The surface covered by the binder is mostly one face of a helix near the start of the target, where small alanines sit among negatively charged glutamates. Short loop segments and parts of two other helices border it. The target is a sporulation protein from Streptomycetaceae, possibly shown as a single domain, and the binder is a 65-residue minibinder.

Target sequence: MKRGTAAYEAAQEAMAEILLERARNGDRPIQYGELSKLLEEQGHNVPAHSVEMDLLLADVSRQESPDRKKAMLSAMVVFKDPNKREPGAGFYRLAREEFARKGDNMTIWGKEMERLARDYRQG
Starting binder sequence: MKVIILLKSLIKAFKIFFRLVDEIIENNIKEGKSPEETEKQIEKQENFMIKRAERIIRDIEKELQ

Modelled complex:
């Protein structure tokens, strides 16, 4: 699916809802494969390791933080590999280039998880 | 969250849903899919839209309390 199509926009809204609910509940980060499965159960074909997944995650973070000051929801999506349980390169690039986050990857991700709790957690 | 923002979100969700149905029909015709397969796909999207609408309505009810 391509950006600007109704299928893309529907998937983006579903992804935002999934990640917002998890952030509000203080749930653990979700793996790319788990997110892909949840979207598929809602009728959205978004493979875990796809251009569509990367684009949607970026657009969800932009959508929920128009001024780029709120937490990036894409920080909640991580690799399955226990030796690489962190977001992918696209998250860090977006964080540095659009959200003006500073530091190495560990610093950026750790602070973003703190922002997620501050900005979204309800319990 | 303000009631007006939630109402705008509900309207946006319906606009996306109707565009999605049109796209499903058009794409499935191009791909040669059966009318039955298309109807099943649309019904699945209808069910998701109903659930989303119910969540937004619940949020509106909380805001009005």
């Amino acid at each position: 699916m391509k950006r600007g199509t109704a299928a893309y926009e529907a998937a983006q809204e579903a992804m935002a809802e999934i990640l917002l609910e998890r952030a509000r509940n203080g749930d653990r980060p979700i793996q790319y494969g788990e997110l892909s499965k949840l979207l598929e159960e809602q009728g959205h074909n978004v493979p875990a390791h796809s251009v569509e997944m990367d684009l949607l995650l970026a657009d969800v973070s932009r959508q929920e933080s128009p001024d780029r000051k709120k937490a990036m929801l894409s920080a909640m999506v991580v690799f399955k590999d226990p030796n690489k349980r962190e977001p992918g390169a696209g998250f860090y690039r977006l964080a540095r280039e659009e959200f003006a986050r500073k530091g190495d990857n560990m610093t950026i991700w750790g602070k973003e998880m703190e922002r997620l709790a501050r900005d979204y957690r309800q319990g | 969250m303000k009631v007006i923002i939630l109402l705008k979100s509900l309207i946006k969700a319906f606009k996306i849903f109707f565009r999605l149905v049109d796209e499903i029909i058009e794409n499935n015709i191009k791909e040669g899919k059966s009318p039955e397969e298309t109807e099943k796909q649309i019904e699945k999207q209808e069910n998701f839209m109903i659930k989303r609408a119910e969540r937004i309505i619940r949020d509106i009810e909380k805001e009005l309390q």

On the target, the helical face includes Ala6, Ala7, Glu9, Ala10, Glu13, Glu17 and Arg24. Nearby lie Gly4 and Thr5, the stretch from Glu41 to His44, and Gln63 with Glu64. Such a surface offers shallow greasy patches, many negative charges and some exposed backbone.

Every structure and binding outcome here was computed from modeled complexes of target and binder; none was measured. The starting binder had no reliably placed pose, so its contacts could not be read. Each variant was compared with the parent sequence, meaning the best design so far.

## Variant 1: Lys12 and Glu23

As for glutamine in place of Lys12 together with tryptophan in place of Glu23, the binder was predicted to end up binding worse. Both positions lie on the binder's first helix. Neither the parent nor the variant had a dependable pose, so no contact could explain the decline. The substitutions removed a positive and a negative charge, but their separate effects were unknown. The parent sequence stayed as it was.

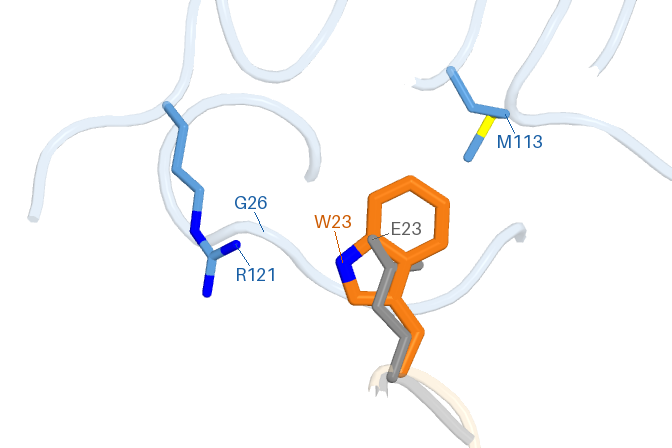
Tryptophan in place of Glu23, with the old binder laid onto the new pose: old side chain gray, new one orange, and target residues Gly26, Met113 and Arg121 blue. Only one of the repeated predictions is pictured each time, with dashes for its possible hydrogen bonds; the discussion ignores those that don't recur across predictions.

## Variant 2: Ala13 and Phe48

Affinity annotation for serine in place of Ala13 and glutamine in place of Phe48: a predicted improvement over the parent sequence. Contacts could now be read. On the binder's first helix, Ser13 hydrogen-bonded to the target's Glu13; on the second, Gln48 packed against the target's Gln42. Polar side chains plausibly suited these polar neighbors better than alanine and phenylalanine, though the pair was not separated. Both substitutions were carried forward.

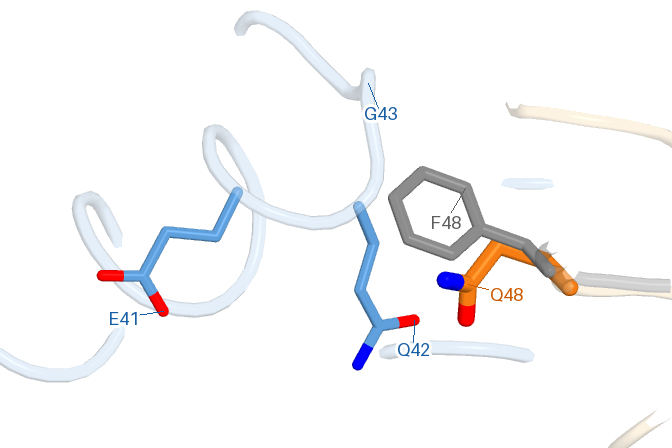
Glutamine in place of Phe48, near target residues Glu41, Gln42 and Gly43.

## Variant 3: Lys44 and Met49

According to the structural model, leucine in place of Lys44 and leucine in place of Met49 increased binding to the target. Both residues belong to the binder's second helix. Position 44 packed against the target's Gln42 before and after, while position 49 had no lasting contact in either case. The listed contacts therefore did not explain the gain, nor show which leucine mattered. Both joined the parent sequence.

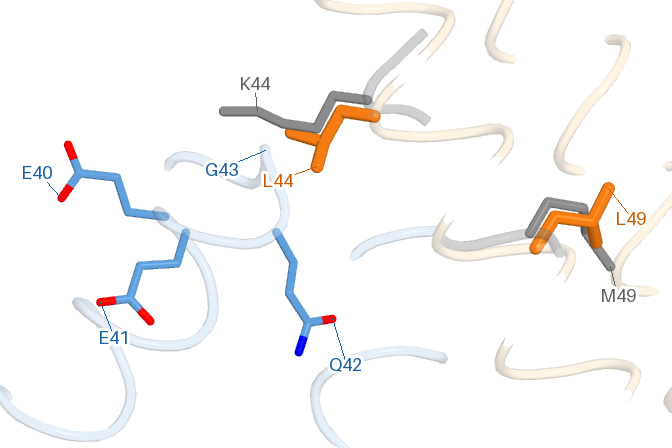
Leucine in place of Lys44 and of Met49, near target residues Glu40, Glu41, Gln42 and Gly43.

## Variant 4: Phe18 and Glu31

A quick pass on alanine in place of Phe18 and lysine in place of Glu31: the pair seemed binding-neutral in the prediction. Both sites are on the binder's first helix, and neither side chain, old or new, kept a steady contact with the target. Losing an aromatic ring and reversing a charge probably mattered little because both happened away from the interface. The parent sequence was kept.

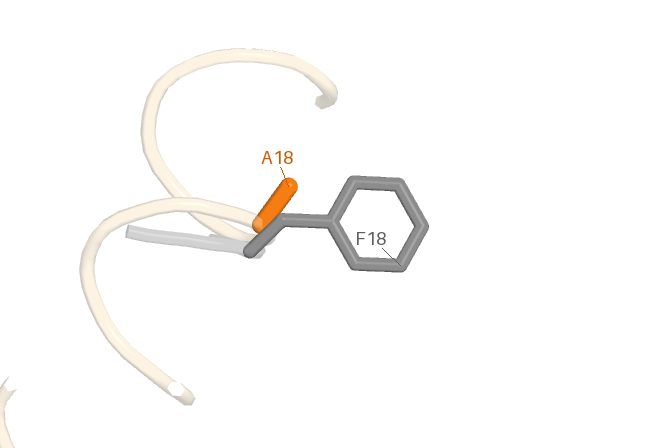
Alanine in place of Phe18, with no target residue close enough to be drawn.

## Variant 5: Leu20 and Arg55

As for methionine in place of Leu20 and glutamate in place of Arg55, the binder was predicted to end up binding far worse. In the parent, Leu20 on the first helix packed against the target's Ala6 and Ala7, while Arg55 on the second helix formed a salt bridge with the target's Glu17. The variant had no trustworthy pose. Glutamate at position 55 would put a negative charge near another, a likely contributor, but the methionine could also have mattered. Neither change was kept.

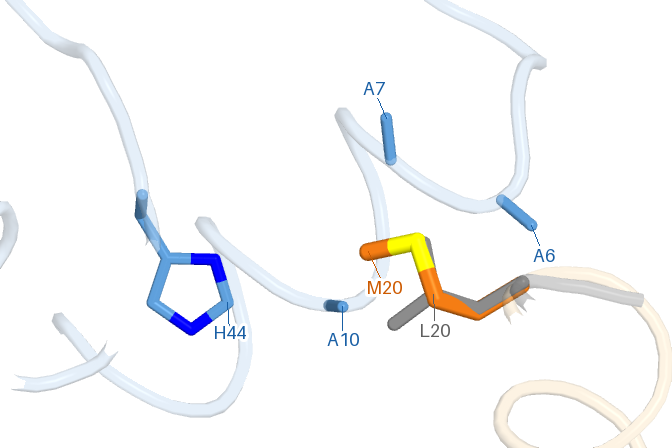
Methionine in place of Leu20, near target residues Ala6, Ala7, Ala10 and His44.

## Variant 6: Lys62

Affinity annotation for asparagine in place of Lys62: no predicted departure from the parent sequence. This residue sits near the end of the binder's second helix. Neither lysine nor asparagine held a steady contact with the target, which fits the flat result: a lost positive charge probably counts for little where it meets nothing. The parent sequence still carried Lys62.

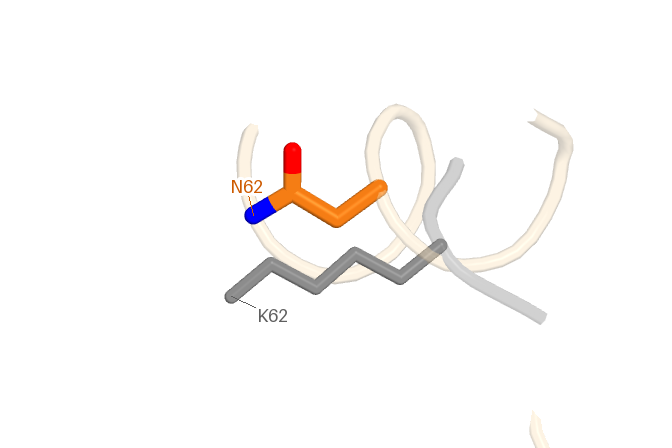
Asparagine in place of Lys62, with no target residue close enough to be drawn.

## Variant 7: Gln48 and Lys62

According to the structural model, leucine in place of Gln48, combined with asparagine in place of Lys62, decreased binding to the target. The asparagine had been neutral alone, so the decline pointed to the leucine. Both glutamine and leucine packed against the target's Gln42, so touching that residue was not enough. Leucine's inability to hydrogen-bond through its side chain may have made it a poorer partner there. Gln48 was retained.

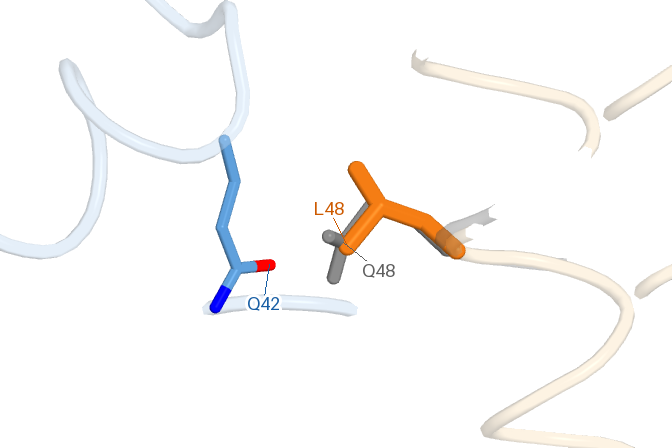
Leucine in place of Gln48, near target residue Gln42.

## Variant 8: Ile16 and Arg52

A quick pass on leucine in place of Ile16 and serine in place of Arg52: the pair seemed to hurt predicted binding badly. Ile16 had packed against the target's Glu9, Ala10 and Glu13; the leucine shifted toward Ala6, Glu9 and Ala10. Arg52 had made salt bridges with the target's Glu13 and Glu17, whereas the serine had no steady contact. The binder's Ser13 also lost its hydrogen bond to Glu13, although Leu44 gained packing on Gly43. Losing arginine's positive charge beside two glutamates was a likely cost, but the leucine was not tested apart from it. The parent sequence was unchanged.

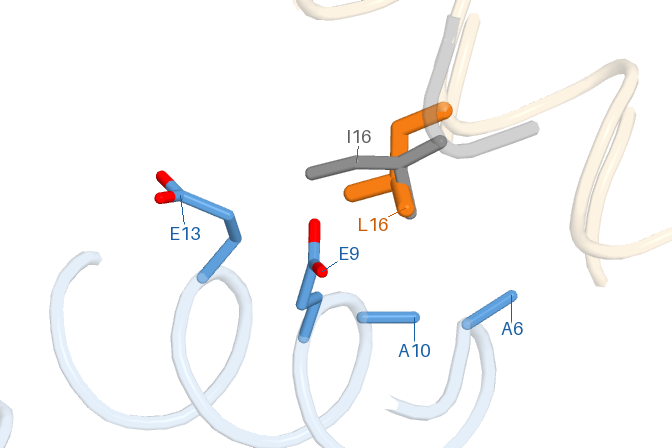
Leucine in place of Ile16, near target residues Ala6, Glu9, Ala10 and Glu13.

## Variant 9: Arg19 and Arg55

As for histidine in place of Arg19 and valine in place of Arg55, the binder was predicted to end up binding far worse. Arg19 had formed a salt bridge with the target's Glu9, hydrogen-bonded to the backbone of Gly4 and packed on Ala6. Arg55 had paired with the target's Glu17. The variant's pose was too uncertain to show replacements for these contacts. Valine carries no charge to pair with Glu17, but the share owed to each substitution remained open. Both arginines stayed.

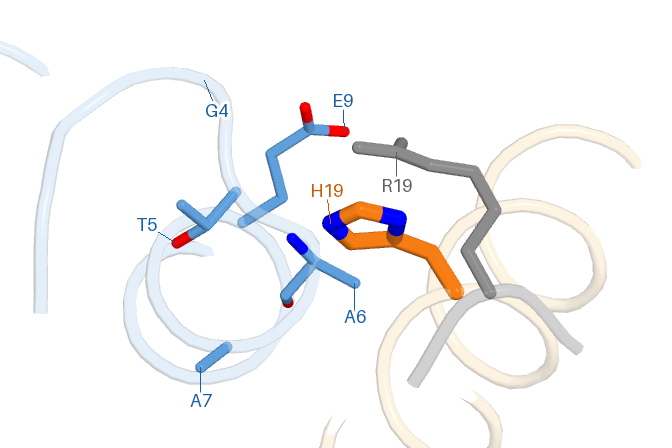
Histidine in place of Arg19, with the variant laid onto the parent's pose near target residues Gly4, Thr5, Ala6, Ala7 and Glu9.

## Variant 10: Ser13 and Glu23

Affinity annotation for valine in place of Ser13 and arginine in place of Glu23: a large predicted decline from the parent sequence. Ser13 had hydrogen-bonded to the target's Glu13. Glu23 had packed on Thr5 and Ala6 and hydrogen-bonded to the backbone of Ala6 and Ala7. Neither new side chain could be placed with confidence. Arginine reverses the charge of Glu23, which may have spoiled those backbone contacts, but the valine changed at the same time. The parent sequence kept both original residues.

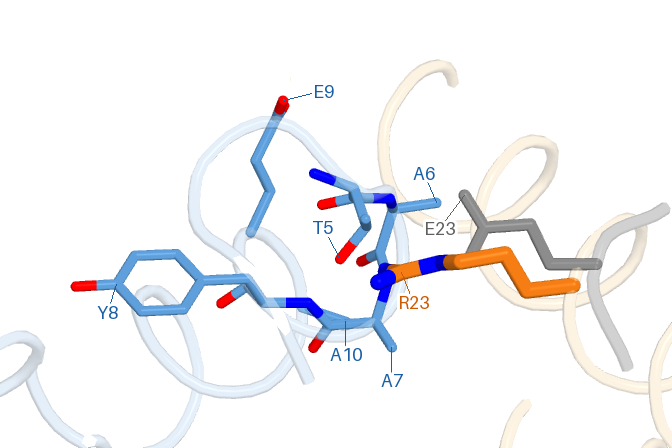
Arginine in place of Glu23, with the variant laid onto the parent's pose near target residues Thr5, Ala6, Ala7, Tyr8, Glu9 and Ala10.

## Variant 11: Ser13 and Glu23 again

According to the structural model, lysine in place of Ser13 and leucine in place of Glu23 strongly decreased binding to the target. The same parent contacts were at stake: Ser13 with the target's Glu13, and Glu23 with Thr5, Ala6 and the backbone of Ala6 and Ala7. Again, no dependable pose emerged. Leucine's side chain cannot hydrogen-bond to exposed backbone, a plausible part of the loss, while the effect of the lysine could not be isolated. Ser13 and Glu23 remained.

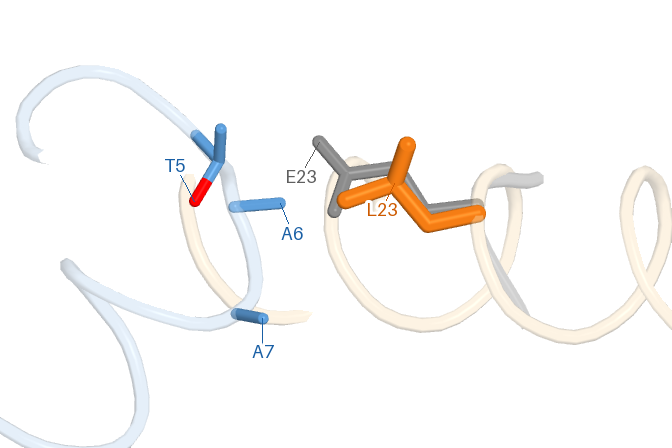
Leucine in place of Glu23, with the variant laid onto the parent's pose near target residues Thr5, Ala6 and Ala7.

## Variant 12: Leu20 and Arg52

A quick pass on isoleucine in place of Leu20 and asparagine in place of Arg52: the pair seemed to hurt predicted binding severely. Leu20 had packed against the target's Ala6 and Ala7, and Arg52 had bridged to Glu13 and Glu17. Neither replacement had a reliably modeled contact. Asparagine lacks the positive charge needed for those salt bridges, a likely part of the decline, though isoleucine may have contributed. The parent sequence was retained.

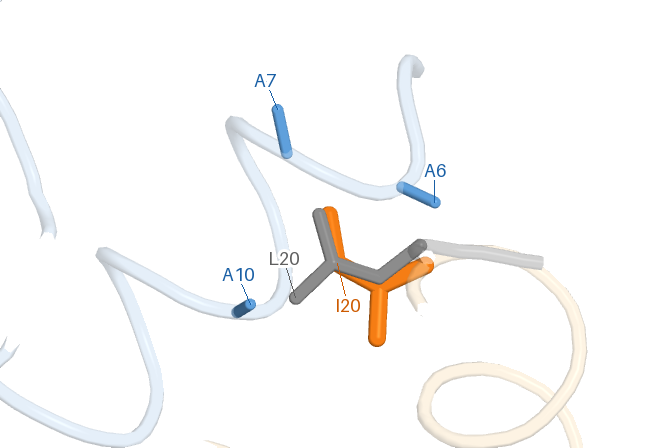
Isoleucine in place of Leu20, near target residues Ala6, Ala7 and Ala10.

## Variant 13: Ser9 and Glu46

As for methionine in place of Ser9 and lysine in place of Glu46, the binder was predicted to end up binding far better. Ser9, on the first helix, had made no steady contact; Met9 made only a marginal one with the target's Glu64. Position 46, on the second helix, had no steady contact before or after. Replacing a negative charge with a positive one may suit an acidic target surface, but so few contacts hardly explained so large a gain. Both substitutions entered the parent sequence together.

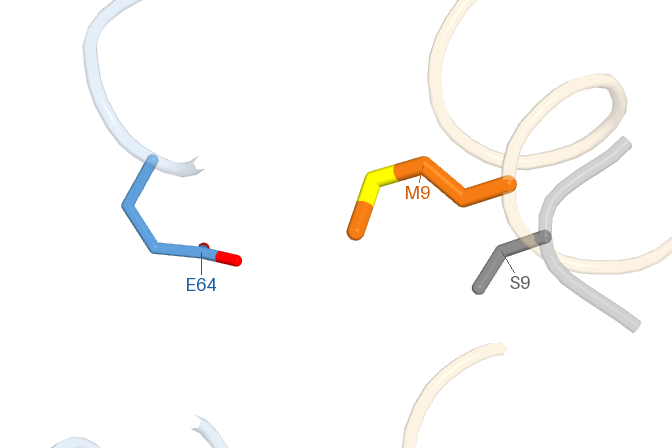
Methionine in place of Ser9, near target residue Glu64.

## Variant 14: Ser13 and Leu20

Affinity annotation for histidine in place of Ser13 and tyrosine in place of Leu20: a large predicted decline from the parent sequence. His13 kept the hydrogen bond to the target's Glu13 and packed on it too. Tyr20 touched the same target alanines as Leu20: Ala6, Ala7 and Ala10. Elsewhere, however, the binder's Arg52 lost its packing on Glu13 and its salt bridge with Glu17. The bulkier side chains may have disturbed the fit, but the blame could not be divided. Neither was carried forward.

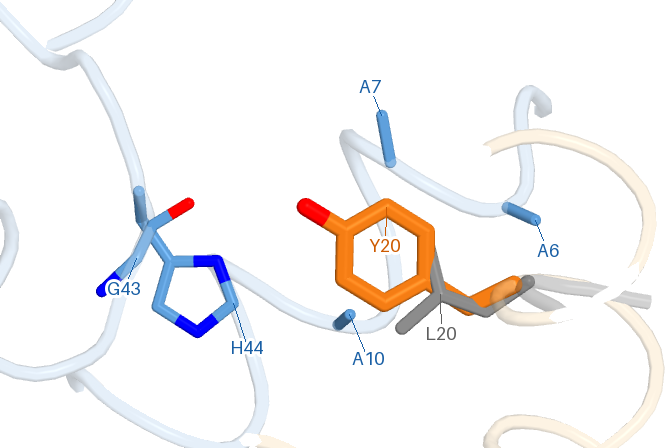
Tyrosine in place of Leu20, near target residues Ala6, Ala7, Ala10, Gly43 and His44.

## Variant 15: Lys12 and Glu23

According to the structural model, glutamate in place of Lys12 and tyrosine in place of Glu23 strongly decreased binding to the target. Lys12 had lightly touched the target's Glu9 and Glu13, while Glu23 had packed on Thr5 and Ala6 and hydrogen-bonded to the backbone of Ala6 and Ala7. The variant's contacts could not be placed reliably. A negative residue at position 12 would probably be repelled by those glutamates, although the tyrosine was an equally open suspect. The parent sequence was kept.

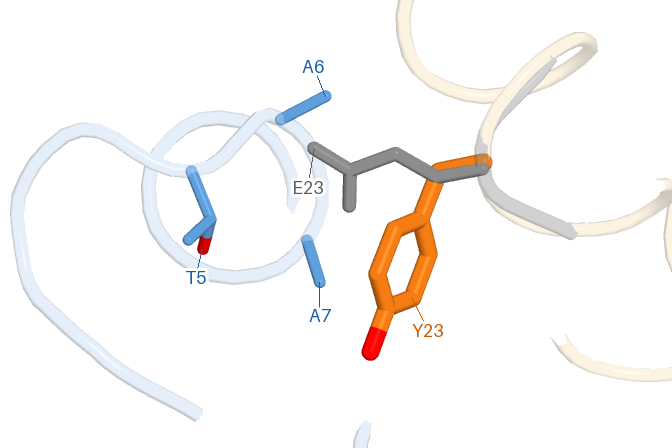
Tyrosine in place of Glu23, with the variant laid onto the parent's pose near target residues Thr5, Ala6 and Ala7.

## Variant 16: Lys2

A quick pass on threonine in place of Lys2: it seemed to help predicted binding. This residue lies in the loop before the binder's first helix, and neither lysine nor threonine steadily touched the target. The visible change was elsewhere: Gln48 gained hydrogen bonds to the backbone of the target's Gln42 and to His44. Those contacts fit the improvement, but they did not show how a distant threonine produced it. The substitution was carried forward.

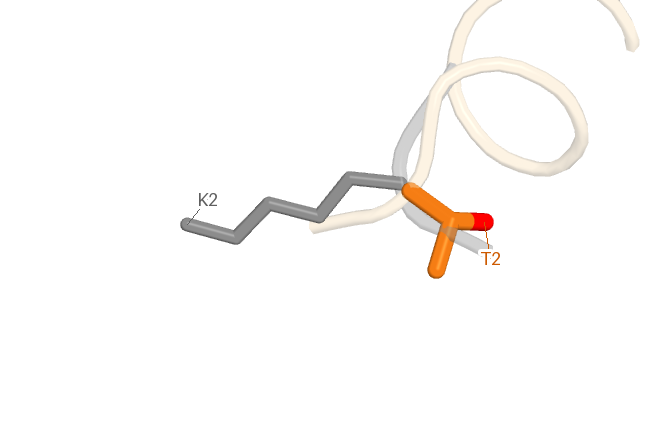
Threonine in place of Lys2, with no target residue close enough to be drawn.

## Variant 17: Met9 and Val21

As for lysine in place of Met9 and proline in place of Val21, the binder was predicted to end up binding far worse. Lys9 gained a salt bridge with the target's Glu64, and Lys12 gained a hydrogen bond to Gln63. Position 21 had no steady contact either way, but Ser13 lost its hydrogen bond to the target's Glu13. Proline generally fits poorly inside a helix, so it may have outweighed the new contacts; the pairing left this unproven. The parent sequence kept Met9 and Val21.

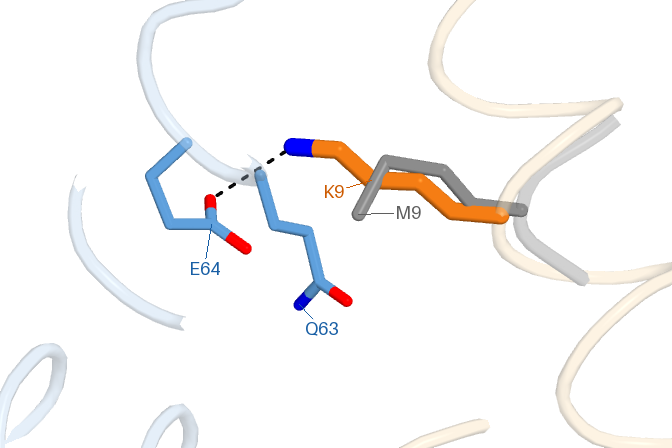
Lysine in place of Met9, near target residues Gln63 and Glu64.

## The best design

The best predicted design was the parent sequence after the Lys2 substitution, and its overall gain over the start was large.

Best binder sequence: MTVIILLKMLIKSFKIFFRLVDEIIENNIKEGKSPEETEKQIELQKNQLIKRAERIIRDIEKELQ

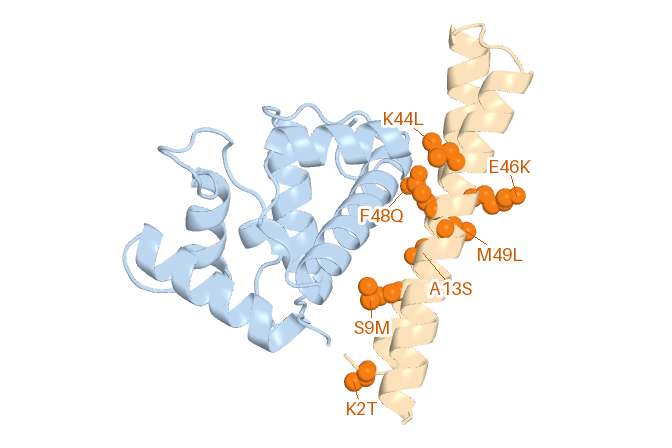
The whole final complex, with the target pale blue, the binder pale orange, and side chains that differ from the start shown as orange spheres.

## What this target wants from a binder

The predictions favor positive side chains facing the target's glutamates. In the best model, Arg19 pairs with Glu9, Arg52 with Glu13 and Glu17, and Arg55 with Glu17. Every variant that replaced one of these arginines fared far worse, always alongside another substitution. The charge pattern has an exception: the binder's Asp59 pairs with the target's Arg24.

Between the charges, compact greasy residues suit the alanines. Ile16 and Leu20 fill this role, and the changes tried there accompanied large declines, though none was tested alone. Glu23 appears valuable for its hydrogen bonds to the backbone of Ala6 and Ala7; tryptophan, arginine, leucine and tyrosine all appeared in weaker variants, again with partners. Ser13 offers a small polar contact to the target's Glu13.

On the second helix, Leu44 packs on Gln42, while Gln48 favors a polar side chain that can reach Gln42 and His44. The case against leucine at position 48 is clearer, because its companion substitution was neutral alone.

The predictions advise against removing the interface arginines, adding negative charge beside the glutamates, or, more tentatively, placing proline within the first helix. Positions 18, 31 and 62 seem more forgiving. Lys2 is a reminder that a residue without direct contact can still matter.